# Nanobody edits against hydroxymyristoyl-ACP dehydratase

The target is hydroxymyristoyl-ACP dehydratase from Pseudomonadota: MPEQARWQTIAADHPALPGHFPGNPIVPGVVLLSQVWDAVCREAGTPLHCTGWPSVKFLAPLLPGVPFRVDVEFGAAQSAKFVCRTAAGTIAQGSVRFSGEKT

The starting binder is a nanobody, numbered sequentially along its chain: QVQLVETGGGLVQAGGSLRLSCVASGGTSSINYVGWFRQAPGKERDFVAGIFGDDGATYYQDSVKGRFTISRDNAKNTVYLQMNSLKPEDTAVYYCKAPGFFDRSTGEFQSVWGRGTLVTVSS

Computed backbone of the complex, before any changes:
């Protein structure tokens, strides 16, 4: 399995999505950020402790089932930049801080 | 086109020590995080240790804490893994990894892996 470049989806029946309407709900930003966080930990190779999100911009909606990817670039201090993309372009970007130490 | 090359593997008796080196070359991008991983025969690659460039923060798999030390020499663009008190279960091919580099052949960001260096610990 490739270590980084991976397309994924959020299922329409995801627990955090409104499941009661037959329409096409938008993936909540917090659900997308949970996928960003999973990608950061996967790229580091070890669980990390998120300490904050200094910037987050949501640039376009994401619908369930639409393929997207998370690209992560680690900073020099315990931080990372992220970009979320679909085939149509960037849907979110920002930065996250973390540590390995539980407080 | 960043390349990572591991050196320092070899055969050592249990209780012995080895120091692995991961030398980065060929790129203009900053290498901000380097992780060491290992793969024993028939198993998946496992995280061993990781280090951030400027603040020097380090991370270790529990099974190696107190025995392994990851460090970085910025002047040599090299990350080291000092392995002390080696055990037969440490036998594996050791790889270094630097995530988040652009791969021109695919047009995507990809992790860069070294070729691996074999560490064999005999009982």
């Amino acid at each position: 399995m490739p270590e980084q470049a991976r397309w994924q989806t959020i299922a329409a029946d995801h627990p955090a999505l409104p499941g009661h309407f037959p329409g096409n709900p938008i993936v909540p930003g917090v659900v997308l950020l949970s996928q960003v966080w999973d990608a950061v930990c996967r790229e580091a190779g070890t669980p990390l402790h998120c300490t904050g999100w200094p910037s987050v911009k949501f640039l376009a909606p994401l619908l369930p089932g639409v393929p997207f990817r998370v690209d992560v670039e680690f900073g020099a201090a315990q931080s990372a930049k992220f970009v979320c993309r679909t085939a149509a372009g960037t849907i979110a970007q920002g930065s996250v801080r973390f540590s390995g130490e539980k407080t | 086109q960043v390349q990572l090359v591991e050196t320092g593997g070899g055969l050592v008796q249990a209780g012995g020590s080895l120091r692995l080196s991961c030398v980065a070359s060929g790129g203009t991008s900053s290498i901000n995080y380097v992780g060491w991983f290992r793969q024993a025969p028939g198993k998946e690659r496992d995280f061993v240790a990781g280090i951030f460039g400027d603040d020097g923060a380090t991370y270790y798999q529990d099974s190696v804490k107190g025995r392994f030390t990851i460090s970085r020499d910025n002047a040599k663009n090299t990350v080291y893994l000092q392995m002390n008190s080696l055990k037969p279960e440490d036998t594996a091919v050791y790889y270094c990894k630097a995530p988040g580099f652009f791969d021109r052949s695919t047009g995507e960001f990809q992790s860069v892996w070294g070729r691996g260096t074999l560490v064999t610990v005999s009982s």

Every structure and outcome here comes from computer prediction, with no laboratory measurement.

## N32L

Q: Is the N32L variant predicted to improve on the starting design?

A: No, it is a step backward. N32, in the binder's CDR1, hydrogen-bonds to the backbone of target F74 and rests against the loop residues G75 and A76. With leucine, no reliable binding pose emerges. Leucine is similar in size but has no polar group, so the missing hydrogen bond is a likely cause. The starting design remains the current lead.

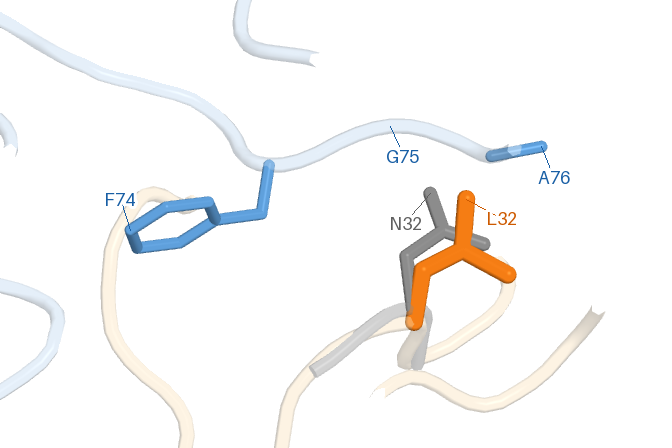
N32L beside target F74, G75 and A76, with the old side chain gray, the new one orange and target residues blue. Dashes in these pictures mark polar contacts in a single prediction; the description keeps to bonds found in a majority of the models.

## Y33V

Q: Would Y33V be expected to hurt how the binder sticks to the target?

A: Yes, it is predicted to hurt badly. Y33, also in CDR1, lies against target A44 and F74 and hydrogen-bonds to the backbone of A44, at the end of a helix. The valine variant cannot be placed with confidence. Its short side chain probably offers neither the reach nor the polar tip this spot needs, and the edit is dropped.

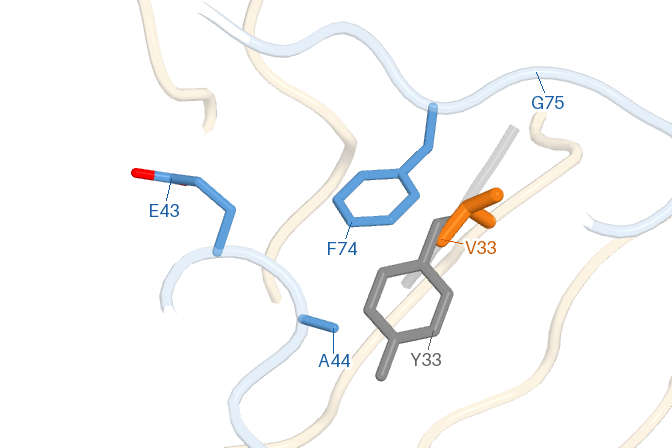
Y33V near target E43, A44, F74 and G75.

## F52N

Q: True or false: relative to the current lead, F52N is predicted to favor binding.

A: False; it is predicted to disfavor binding strongly. F52, in the binder's CDR2, nestles against target F74, A77, Q78 and F98, a largely hydrophobic patch. Asparagine leaves the complex without a convincing pose, presumably because a small polar amide is a poor partner for two phenylalanine rings. F52 stays.

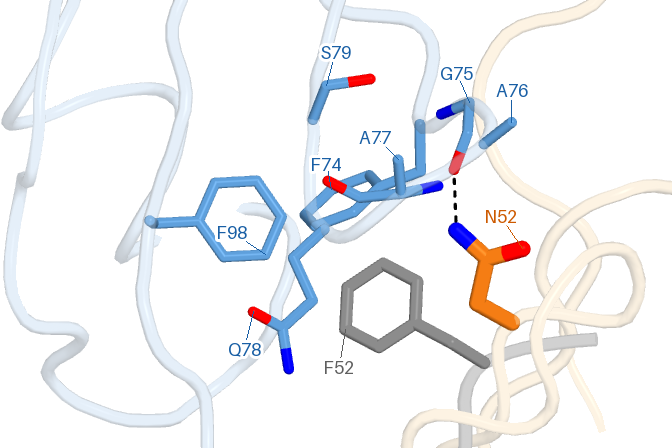
F52N among target F74, A77, Q78 and F98.

## Y33W

Q: With Y33W, is predicted binding tightened or loosened?

A: Greatly loosened, by the look of it. Where tyrosine contacts target A44 and F74, tryptophan gives no dependable pose. An aromatic ring alone is evidently not enough. The larger indole may fit poorly, and it lacks tyrosine's hydroxyl for bonding to the A44 backbone. The current lead is unchanged.

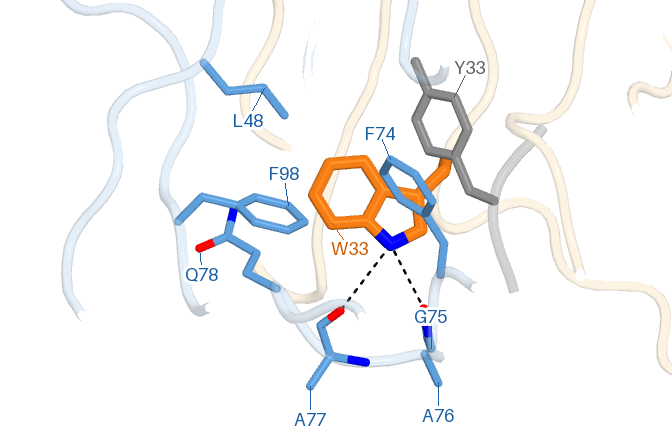
Y33W near target L48, F74 and F98.

## P99A

Q: What consequence does P99A have for modelled binding?

A: Modelled binding becomes much stronger. P99, in the binder's CDR3, touches target E43 and F74. Alanine keeps only the F74 contact, while binder V112 gains one with target P2. Removing proline frees a backbone NH and relaxes the chain, which may let CDR3 settle better against the target. This variant becomes the current lead.

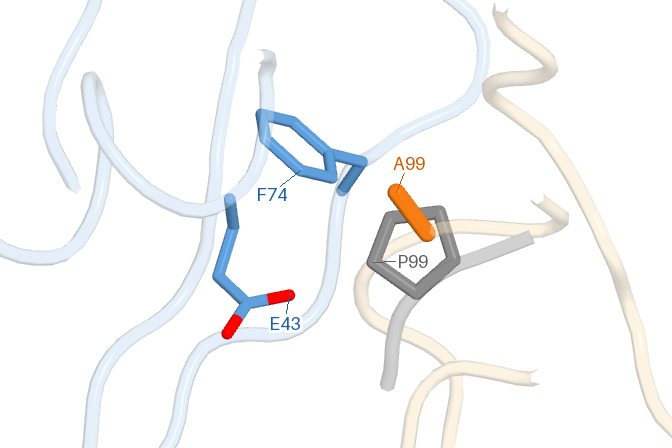
P99A beside target E43 and F74.

## K97Y

Q: Is the predicted effect of K97Y on binding an increase, a decrease or no change?

A: A large decrease. K97, in the binder's CDR3, forms a salt bridge with the helix residue E43 of the target and hydrogen-bonds to its backbone. The tyrosine variant has no trustworthy pose. A neutral, rigid ring cannot replace the charge pairing, which probably explains the loss. K97 is kept.

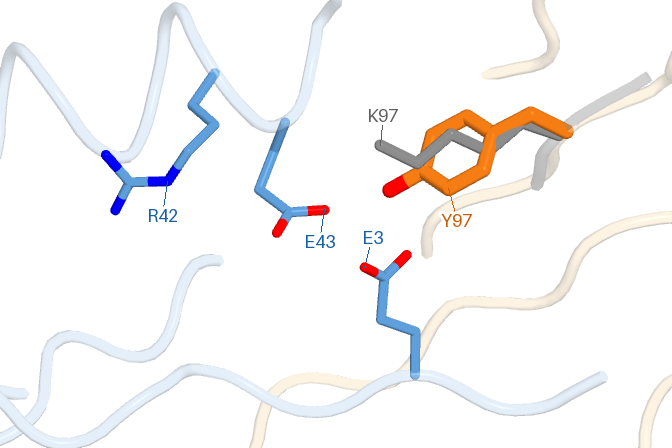
K97Y, overlaid on the earlier design's pose, near target E3, R42 and E43.

## Y33M

Q: Is the Y33M variant predicted to be an improvement on the current lead?

A: No, it is a step backward. Methionine still lies against target A44 and F74, but the hydrogen bond to A44 is gone. Binder K97 also loses its salt bridge to target E43, S111 its backbone bond to target E3, and V112 its contact with target P2. All three replacements for Y33 lack its hydroxyl, suggesting that this group helps seat the binder. Tyrosine stays.

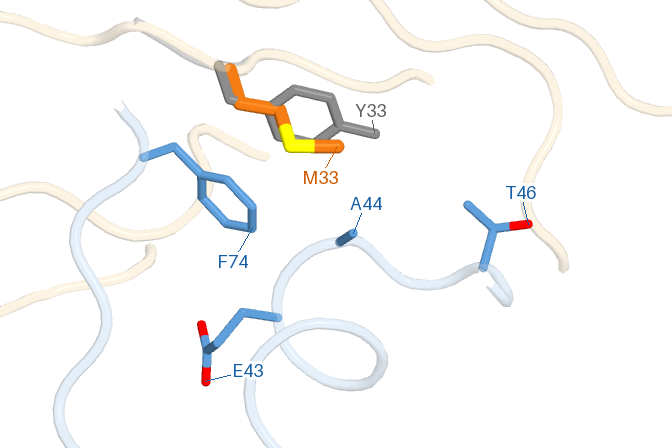
Y33M near target E43, A44, T46 and F74.

## F101W

Q: Would F101W be expected to weaken the binder's hold on the target?

A: No, it likely has no real effect. F101, in the binder's CDR3, only grazes target V72 and E73, and tryptophan only grazes E73. Binder F109 gains a contact with target V72, while S111, V112 and W113 lose contacts with the target's first three residues. These changes do not readily explain the even result, though a peripheral position plausibly tolerates either ring. The edit is not carried forward.

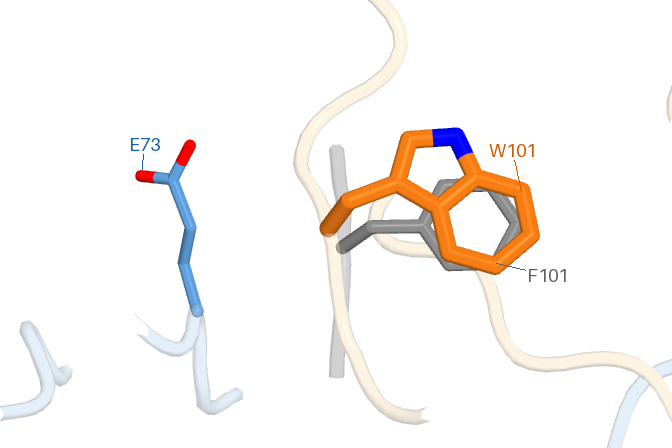
F101W beside target E73.

## N32L with A99 in place

Q: True or false: in the current lead, which carries P99A, N32L is predicted to favor binding.

A: False; it is predicted to disfavor binding sharply. Binder N32 still bonds to the backbone of target F74 and touches G75 and A76, and leucine again yields no reliable pose. A loss in both backgrounds supports the idea that this stretch of target backbone needs a polar partner. N32 is retained.

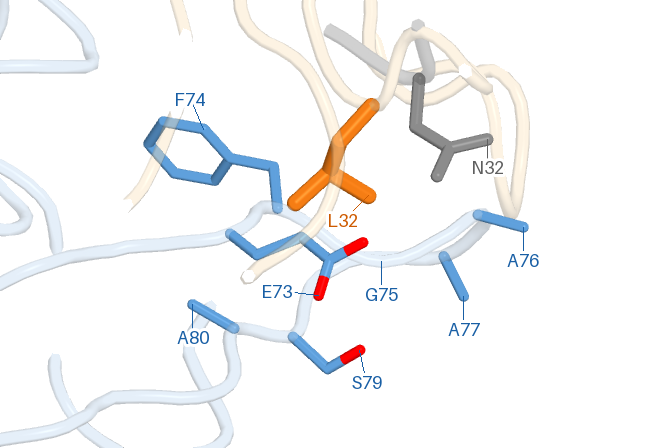
N32L, overlaid on the earlier design's pose, beside target F74, G75 and A76.

## F52L

Q: Does F52L tighten or loosen binding in the prediction?

A: It appears to tighten it. Leucine touches the same target residues as phenylalanine: F74, A77, Q78 and F98. The contacts therefore do not explain the gain, although a smaller, more flexible side chain may fit more comfortably. Unlike asparagine, leucine keeps the patch hydrophobic. The current lead now carries P99A and F52L.

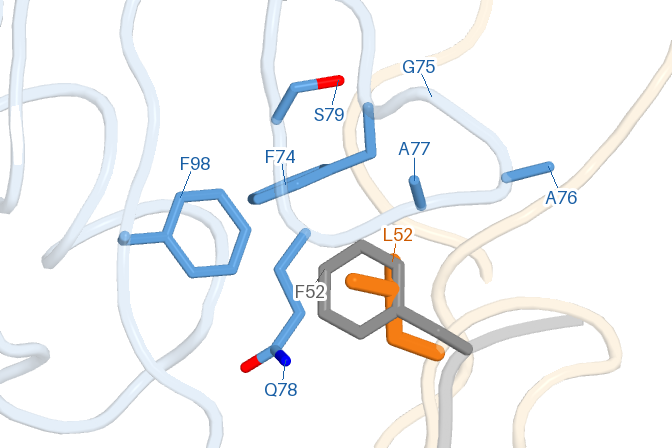
F52L among target F74, A77, Q78 and F98.

## F109K

Q: What does F109K do to predicted binding?

A: Predicted binding becomes much weaker. In the current lead, F109 of CDR3 lies across the target strand residues D71, E73, V83 and R85. With lysine, the binder's placement is uncertain. Although two of those neighbors are acidic, the surface seems to favor a broad ring over a thin, positively charged chain. The edit is dropped.

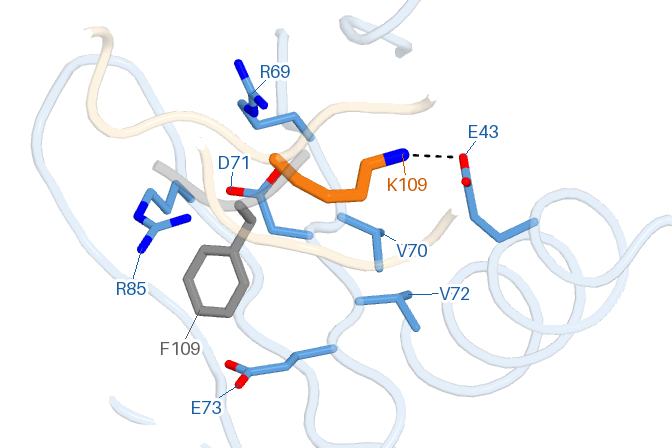
F109K near target D71, E73 and R85.

## F109S

Q: Classify the expected effect of F109S on binding as increased, decreased or unchanged.

A: Decreased, by a wide margin. Serine touches target D71 and V72 and hydrogen-bonds to the V72 backbone, but gives up E73, V83 and R85. The pose shifts, and binder S111 and W113 lose their hydrogen bonds to target M1 and E3. As with lysine, the likely problem is losing the ring's broad contact, which a new hydrogen bond does not offset. F109 stays.

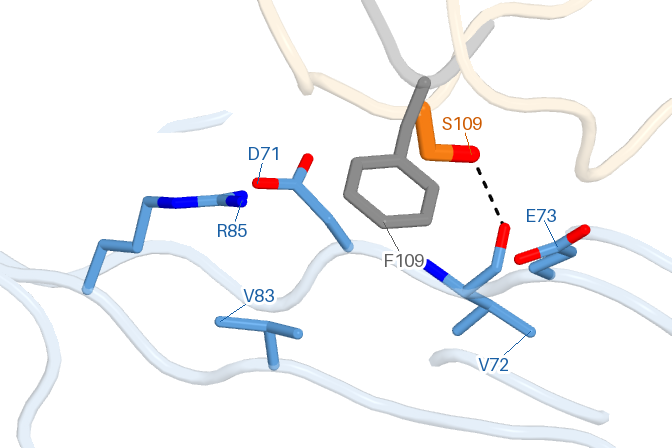
F109S near target D71, V72, E73, V83 and R85.

## G56A

Q: Is the G56A variant predicted to outdo the current lead?

A: Yes, it is an improvement. G56, in the binder's CDR2, has no consistent contact with the target, and alanine just brushes target A76. Elsewhere, binder E108 gains a hydrogen bond to target Q4 and W113 comes to rest against target E3, while F109 loses touch with target R85. So light a local contact hardly explains the gain; alanine may instead steady the loop. G56A joins P99A and F52L in the current lead.

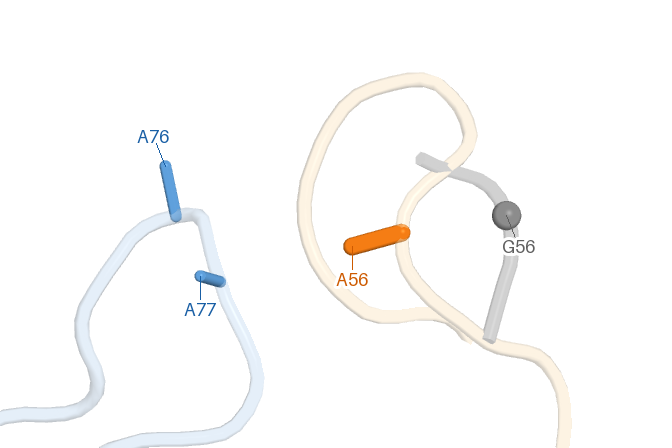
G56A beside target A76 and A77.

## G100Y

Q: Would G100Y be expected to hurt binding to the target?

A: Yes, it is predicted to hurt severely. The binder's G100, in CDR3, uses its backbone to hydrogen-bond to target E43 and to the backbone of target F74. Tyrosine leaves no credible pose. Glycine probably permits a close approach or a backbone shape that a bulky side chain prevents, and it is kept.

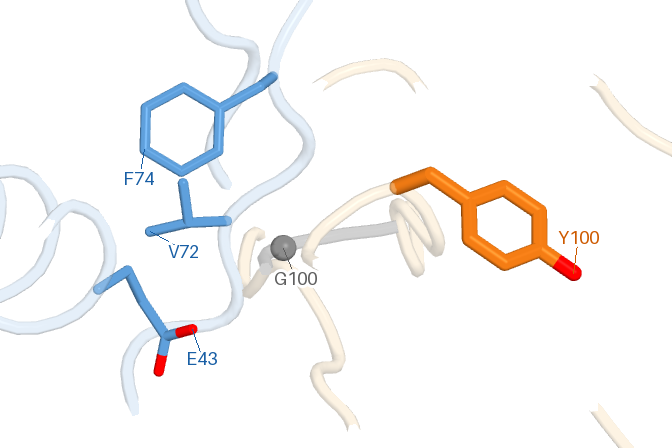
G100Y, overlaid on the earlier design's pose, near target E43, V72 and F74.

## L52A

Q: True or false: compared with the current lead, L52A would favor binding in the model.

A: False; it is predicted to disfavor binding heavily. Binder L52 fills the space beside target F74, A77, Q78 and F98, and the alanine variant finds no convincing pose. A methyl group is probably too short to reach across. Together, the residues tried here suggest that the patch needs a sizable hydrophobic side chain. L52 stays.

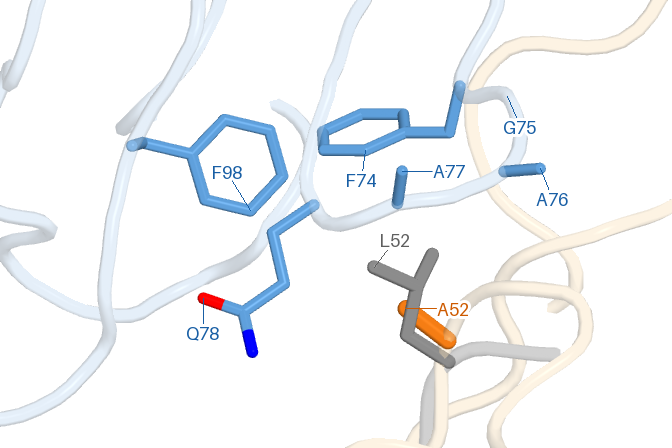
L52A among target F74, A77, Q78 and F98.

## V112I

Q: With V112I, is modelled binding tightened or loosened?

A: Seemingly neither. V112, at the end of the binder's CDR3, rests against target P2, and isoleucine does the same. Both are branched and nonpolar, and the extra carbon appears to add little. The current lead keeps valine.

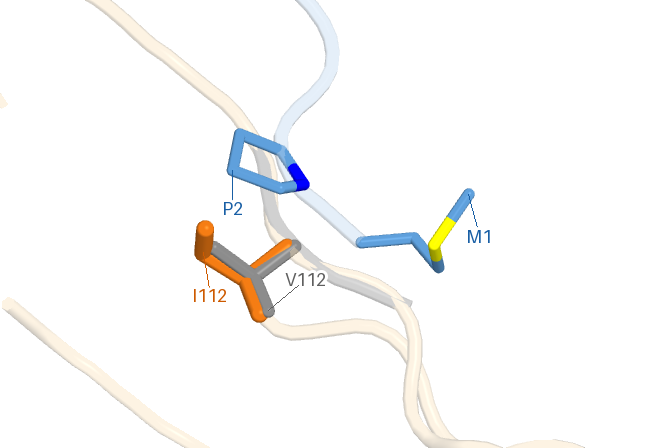
V112I beside target M1 and P2.

## The final design

The best design carries F52L, G56A and P99A. It is predicted to bind far better than the start, and its interface is modelled with confidence.

Its sequence is: QVQLVETGGGLVQAGGSLRLSCVASGGTSSINYVGWFRQAPGKERDFVAGILGDDAATYYQDSVKGRFTISRDNAKNTVYLQMNSLKPEDTAVYYCKAAGFFDRSTGEFQSVWGRGTLVTVSS

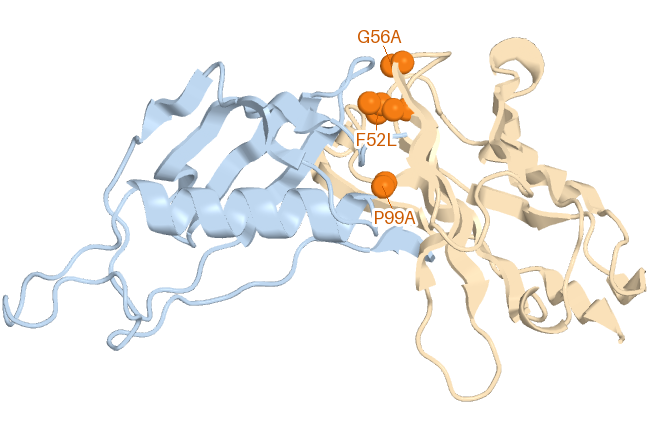
The whole final complex, with the target pale blue, the binder pale orange and the side chains that differ from the start as orange spheres.

## What this target wants from a binder

The predictions favor a binder anchored around target E43, A44 and F74. At the helix end, they favor lysine at binder position 97 to pair with E43, and tyrosine at 33 to combine packing with a hydrogen bond to A44. The backbone of target F74 is met by binder N32 and G100, which argues for a polar amide at 32 and no bulk at 100.

Two binder positions call for substantial hydrophobic side chains. Position 52 faces target F74 and F98, where leucine is favored over phenylalanine. Position 109 lies across the strands bearing target D71, E73 and V83, where phenylalanine fares best of those tried. Alanine is favored over proline at 99 and over glycine at 56, possibly through loop shape. Positions 101 and 112 tolerate a similar, larger residue without predicted gain.

The predictions argue against removing the hydrogen-bonding or charged groups at binder positions 32, 33 and 97, crowding position 100, or putting small or polar side chains at 52 and 109.